# A nanobody against a DUF6898 protein

Our starting design is a nanobody that sits against the beta strands of a DUF6898 domain-containing protein from a Rhodospirillaceae bacterium.

Target: MAKKESHGAIIEMITIGRYVKVTAVDTRTGIEASIVGDPRRGDRALREAGLLKLKYVMKKKAEDGRC

Starting nanobody: QVQLVESGGGLVQAGGSLRLSCAASGSISGINKTGWYRQAPGKQRELVAVIFSSGLTWYADSVEGRSTISSDNAKNTVYLQLSSLKPEDTAVYYCNAVSNDLRNLDNKERYWGQGTQVTVSS

The predicted pose of the binder on its target:
Amino acid sequence: MAKKESHGAIIEMITIGRYVKVTAVDTRTGIEASIVGDPRRGDRALREAGLLKLKYVMKKKAEDGRC
Amino acid sequence: QVQLVESGGGLVQAGGSLRLSCAASGSISGINKTGWYRQAPGKQRELVAVIFSSGLTWYADSVEGRSTISSDNAKNTVYLQLSSLKPEDTAVYYCNAVSNDLRNLDNKERYWGQGTQVTVSS
Repeated sequence: MAKKESHGAIIEMITIGRYVKVTAVDTRTGIEASIVGDPRRGDRALREAGLLKLKYVMKKKAEDGRC
Repeated sequence: QVQLVESGGGLVQAGGSLRLSCAASGSISGINKTGWYRQAPGKQRELVAVIFSSGLTWYADSVEGRSTISSDNAKNTVYLQLSSLKPEDTAVYYCNAVSNDLRNLDNKERYWGQGTQVTVSS
């Protein structure tokens, strides 16, 4: 299987009307985050935005859980 | 409000196969991702496979090539077919479903089943 989760995350990208929903799932914990972006930004920029959101969500969960 | 019930676990010899089922009930229309996790004694829970409502699937390296995740929407059930089973596959297997609200993407609800034991003897 090719390395689709090169950053330790699964990326799903779904076009909804004029927007793309990007969902990133951390493969270690199963924690996920989603964003909506402009498809004209390109796949790389959208993927990076999704991963950044996931990093933020994971950091917040660690802080809340004392983590 | 979603309930998940796993079934299909049991004792099987190495090289054998099992099909695990995760039946969902309740307000299931919002579920957009279902995953299977497993936890062996003394180890951390690990993600095994995921299916998204879009049809996209993902498998951990440890089961890639030996597993298939699928869904039967008429039965509201997600399956994990495991084949060529090894003793290291011994674990409690859990299904997990996540619902999503497109108008508020931070509003995600997570649901877990009770787990089903898989034991692979050599």

Numbering runs sequentially along each chain, rather than by an antibody scheme. All structures and changes in binding here come from a prediction model, and none is measured.

The binder's CDR2 covers the target's I10, E12 and V25, while its CDR3 reaches from I16 and K21 across the strand running from E32 to V36. Salt bridges join the binder's K33 and K108 to the target's E32, and the binder's D106 to the target's K53. We compare each new design with the best so far, the working design.

## 1. D106->K

We begin in CDR3 with D106->K, which is predicted to be very harmful. The aspartate pairs with the target's K53, and with lysine the model cannot place the binder reliably. Turning an attraction into a repulsion is the likely cause.

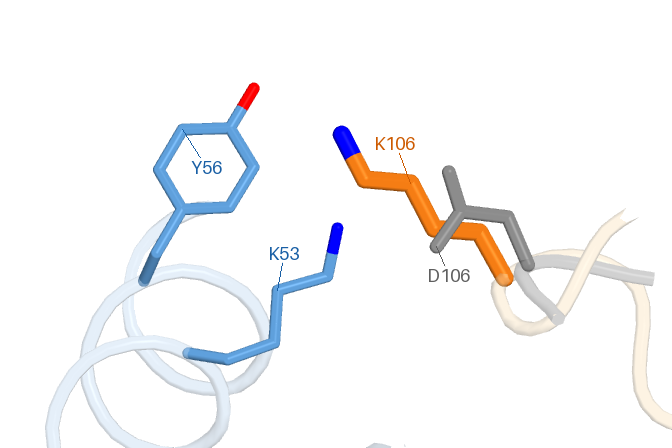
D106->K laid onto the earlier pose near target K53 and Y56, with the old side chain gray, the new one orange and target residues blue. Dashes in these pictures mark polar contacts in a single prediction; the text follows the consensus of the predictions, so the two can differ.

## 2. L105->Y

L105->Y is computed to be strongly unfavorable. This CDR3 leucine lies against the target's S34, I35 and V36, and tyrosine leaves no dependable pose. Perhaps that surface cannot accommodate a larger, rigid ring.

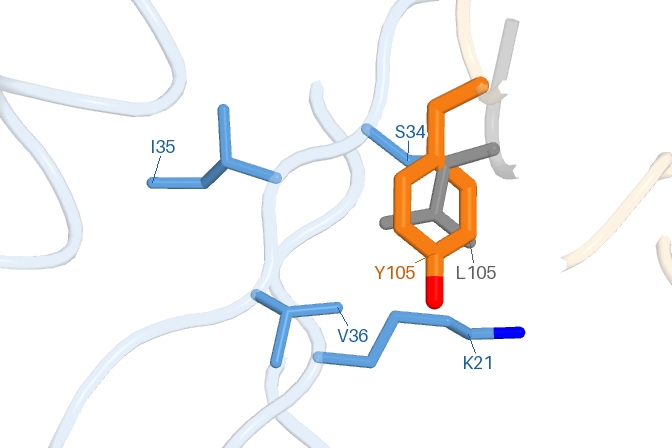
L105->Y beside target K21, S34, I35 and V36.

## 3. V50->A

In CDR2, V50->A is inferior by the score. Valine touches the target's I10, whereas alanine makes no lasting contact. Removing two methyl groups probably leaves a gap in the hydrophobic packing.

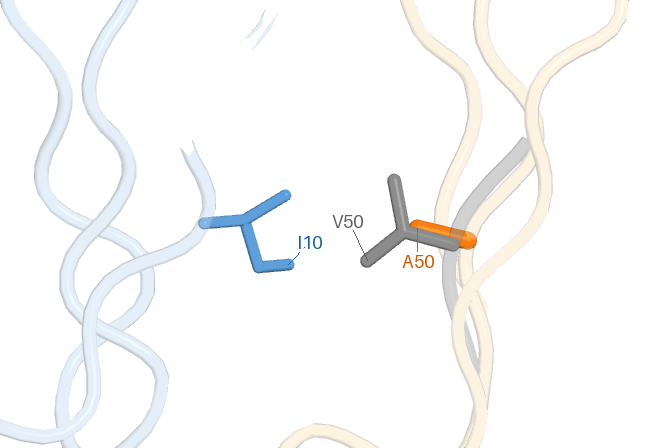
V50->A beside target I10.

## 4. D101->S

D101->S is predicted to be harmful. Neither residue at this CDR3 position holds a contact with the target, so the interface offers no direct explanation. The aspartate may help shape the loop.

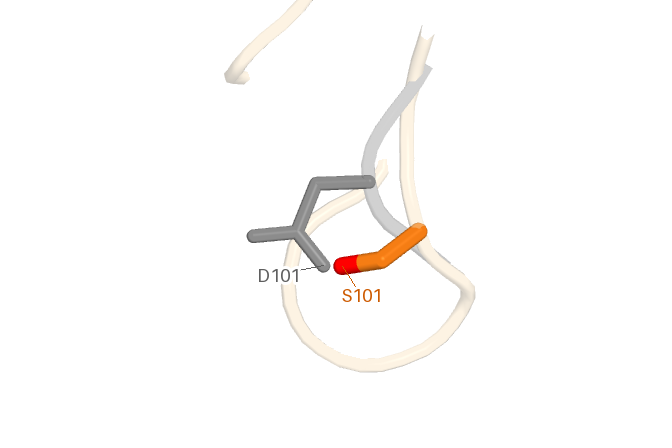
D101->S, with no target residue close enough to draw.

## 5. V98->N + L102->F

The CDR3 pair V98->N + L102->F is far inferior by the score. Asparagine keeps valine's contact with the target's E32 and adds a hydrogen bond to it. But where leucine rests on the target's I16 and K21, phenylalanine only grazes I16, and the binder's V50 also loses the target's I10. Lost packing may outweigh the new bond, though we cannot blame either replacement alone.

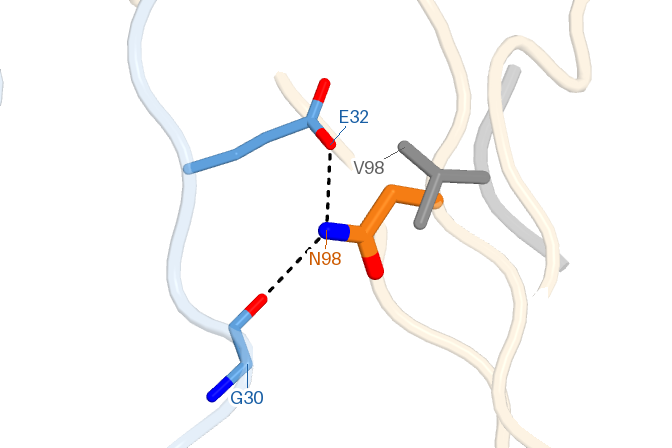
V98->N beside target G30 and E32.

## 6. S53->R

S53->R, in CDR2, is computed to be favorable. Neither serine nor arginine touches the target consistently, so the contacts leave the gain unexplained. We carry R53 forward in the working design.

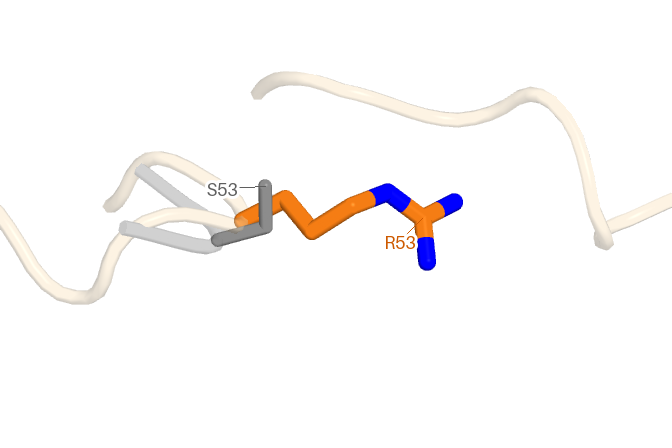
S53->R, with no target residue within drawing range.

## 7. L102->V + L105->S

Next comes L102->V + L105->S, predicted to be severely harmful. In the working design, L102 meets the target's K21, and L105 its S34 and I35. With both shortened and one made polar, no convincing pose remains. CDR3 probably loses too much hydrophobic surface, although the two effects cannot be separated.

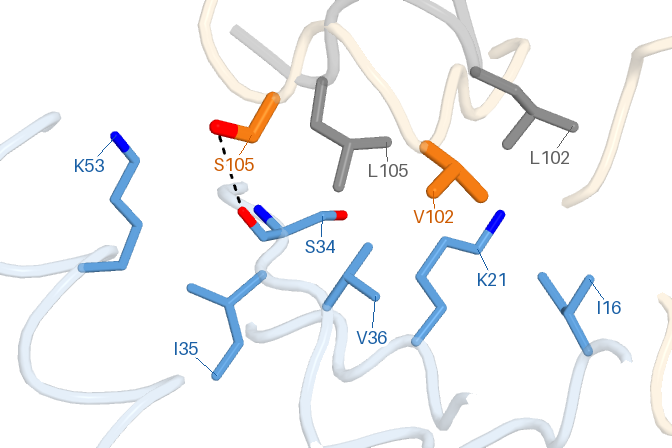
L102->V + L105->S among target I16, K21, S34, I35, V36 and K53.

## 8. K33->Y

K33->Y, in CDR1, is computed to be unfavorable. Tyrosine keeps lysine's packing against the target's V25 and E32 but gives up the salt bridge to E32. The binder's R110 regains a hydrogen bond to the target's G30 backbone, which it has in the starting design. This result alone cannot tell us whether the missing charge or the bulky ring matters.

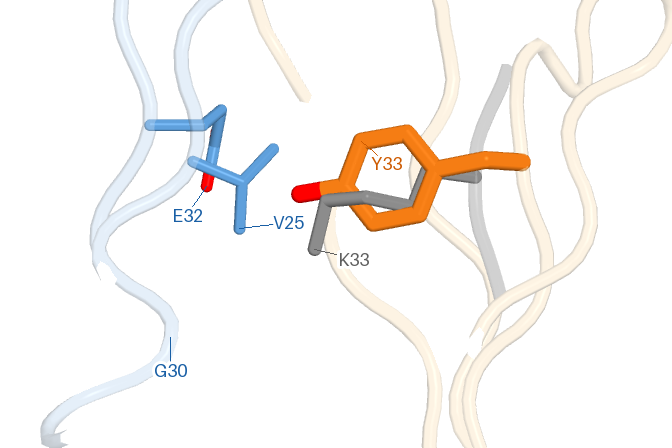
K33->Y beside target V25, G30 and E32.

## 9. K33->D

At the same position, K33->D is superior by the score and joins the working design. Aspartate gives up both the packing and the salt bridge, and puts a negative charge near the target's E32. Elsewhere, the binder's N32 gains a hydrogen bond to the target's E12, R110 again bonds to the G30 backbone, and the binder's S54 leaves the target's I14.

So the salt bridge appears dispensable, and the R110 bond, shared with tyrosine, cannot explain the difference. A shorter side chain may let CDR1 settle better.

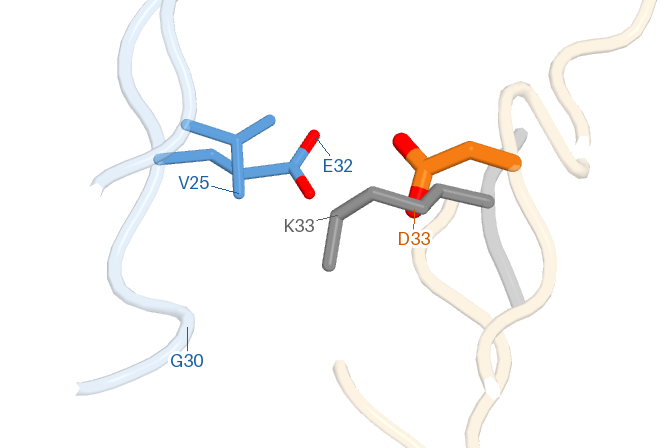
K33->D beside target V25, G30 and E32.

## 10. I28->T + N100->Q

Together, I28->T + N100->Q are predicted to be helpful, and both enter the working design. Position 28 in CDR1 has no persistent target contact before or after. In CDR3, asparagine only brushes the target's K21 and S34, while glutamine hydrogen-bonds to both, and the binder's L105 now touches K21 too. Glutamine's extra reach is a plausible reason, but neither replacement is tested alone.

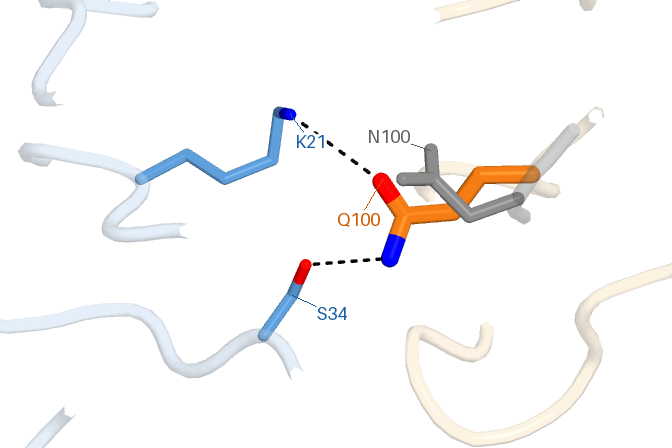
N100->Q beside target K21 and S34.

## 11. N104->D

N104->D is predicted to be harmless, but brings no gain. Neither side chain at this CDR3 position engages the target, and the neighboring L105 loses its contact with the target's K21 at no evident cost. We keep N104.

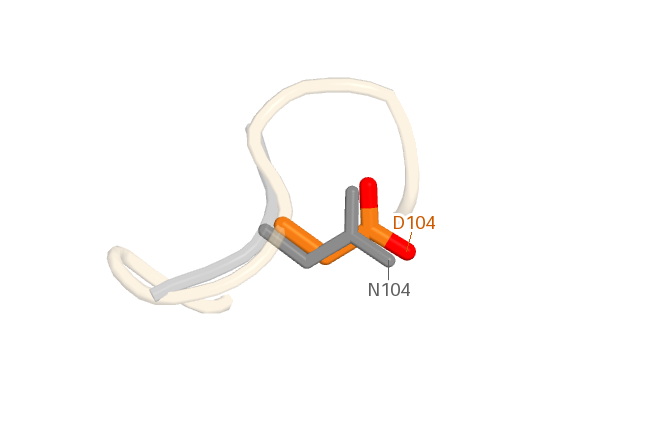
N104->D, with no target residue near enough to show.

## 12. N104->D + E109->K

N104->D + E109->K is about level with the working design by the score. Neither position holds on to the target before or after, and L105 again lets go of the target's K21. Charge seems to matter little at these two CDR3 sites, and we keep neither replacement.

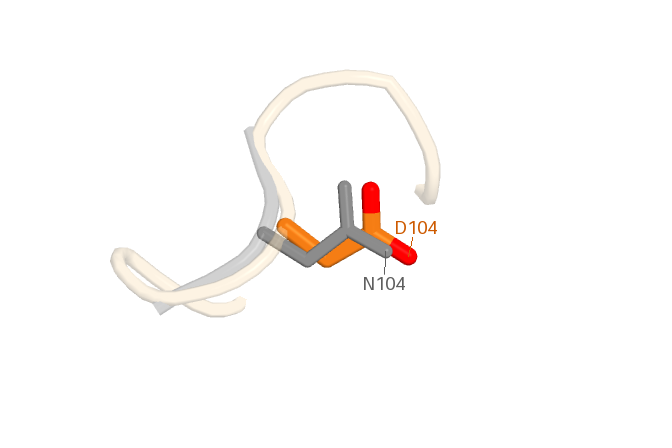
N104->D in the paired design, with no target residue within drawing range.

## 13. S54->Y

Back in CDR2, S54->Y is computed to be highly unfavorable. Serine hydrogen-bonds to the target's E12, and with tyrosine the binder's placement becomes uncertain. Tyrosine also has a hydroxyl, but carries it much farther out, on a ring that may not fit.

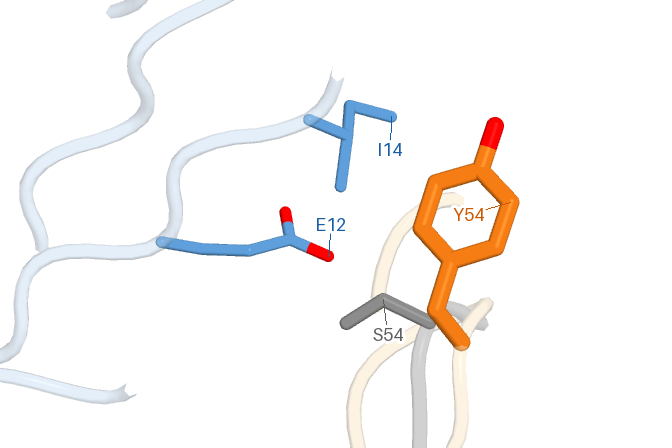
S54->Y laid onto the earlier pose near target E12 and I14.

## 14. S54->H

S54->H is far inferior by the score. Histidine could in principle replace serine's hydrogen bond to the target's E12, yet no reliable pose emerges. The two results suggest that this site needs a small side chain as well as a donor.

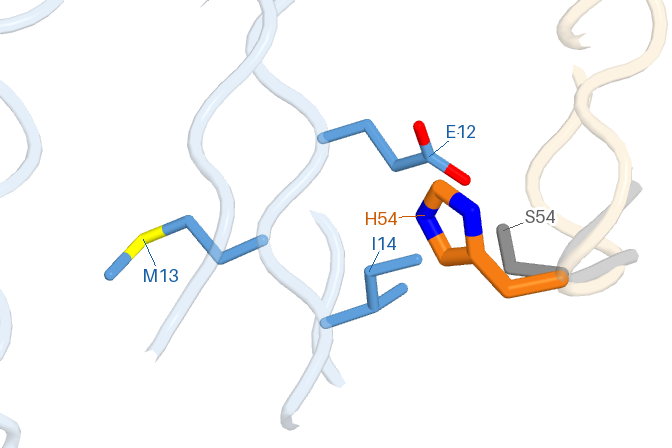
S54->H laid onto the earlier pose near target E12, M13 and I14.

## 15. L102->Y

L102->Y is computed to be roughly neutral, and we keep leucine. Leucine rests against the target's I16 and K21, while tyrosine makes no sustained contact. That packing therefore looks optional here, which hints that V98->N and L105->S may be the costlier halves of the earlier pairs.

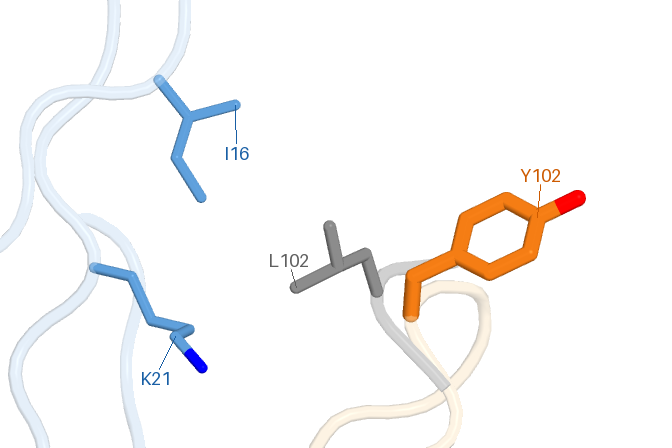
L102->Y beside target I16 and K21.

## 16. F52->L

F52->L is predicted to be very harmful. The CDR2 phenylalanine spans the target's I10, E12 and V25, whereas leucine reaches only E12. The binder gains a backbone hydrogen bond from S54 to the target's E12 and a salt bridge from R110 to its E32. These apparently cannot replace the ring's broad hydrophobic cover.

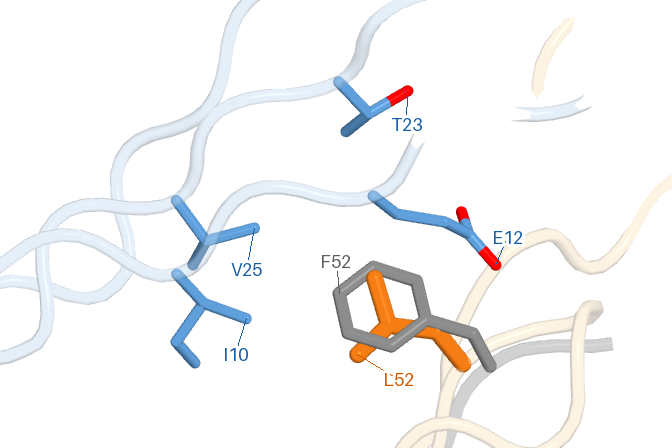
F52->L among target I10, E12, T23 and V25.

## 17. V50->L

V50->L is predicted to be harmless, with no advantage, so valine stays. Leucine trades valine's contact with the target's I10 for one with V25, and the binder's framework L47 loses the target's T27. Taken with the alanine result, this suggests that position 50 needs enough hydrophobic bulk to reach the target, with some freedom over where.

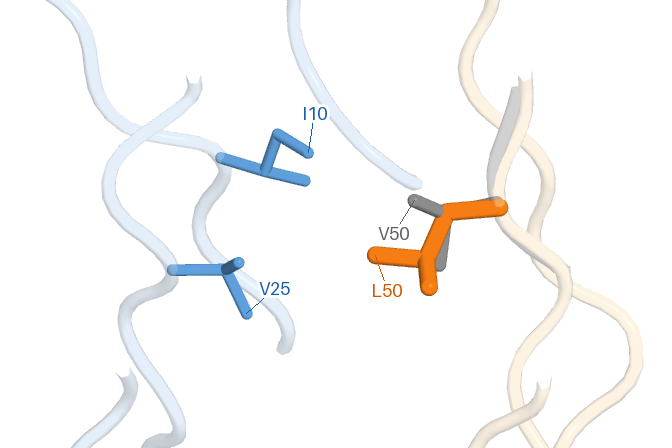
V50->L beside target I10 and V25.

## What the target wants

The best design overall carries I28->T + K33->D + S53->R + N100->Q. It is far superior to the start by the score, and its interface is predicted with confidence.

Final nanobody: QVQLVESGGGLVQAGGSLRLSCAASGSTSGINDTGWYRQAPGKQRELVAVIFRSGLTWYADSVEGRSTISSDNAKNTVYLQLSSLKPEDTAVYYCNAVSQDLRNLDNKERYWGQGTQVTVSS

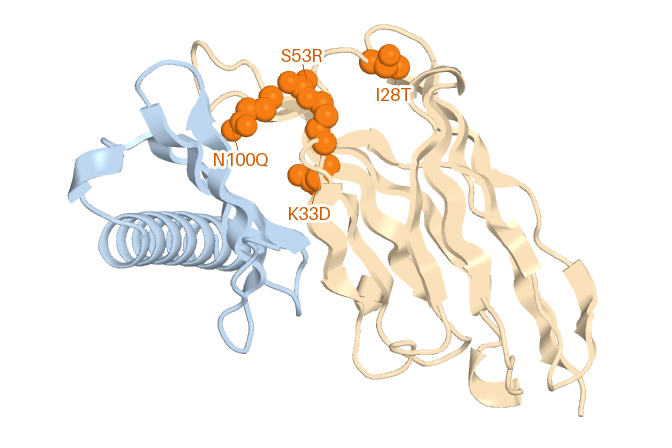
The final complex, with the target pale blue, the binder pale orange and side chains that differ from the start as orange spheres.

The predictions favor hydrophobic cover over the target's I10 and V25, supplied by the binder's aromatic F52 with valine or leucine at 50. They favor a small hydrogen-bond donor at 54, facing the target's E12. The binder's W58 and K108 also contact the target, but remain untested.

In CDR3, the model prefers leucine at 105 against the target's S34 to V36, and an acid at 106 opposite its K53. Glutamine at 100, bridging the target's K21 and S34, looks useful, though it arrives together with T28. The binder's D33, R53 and D101 are favored for reasons their own contacts do not reveal, while 102, 104 and 109 tolerate some change.

The predictions argue against rings at 54, tyrosine at 33 or 105, lysine at 106, and smaller side chains at 50 or 52. On this target, a new polar bond seems a poor exchange for lost hydrophobic packing around I10.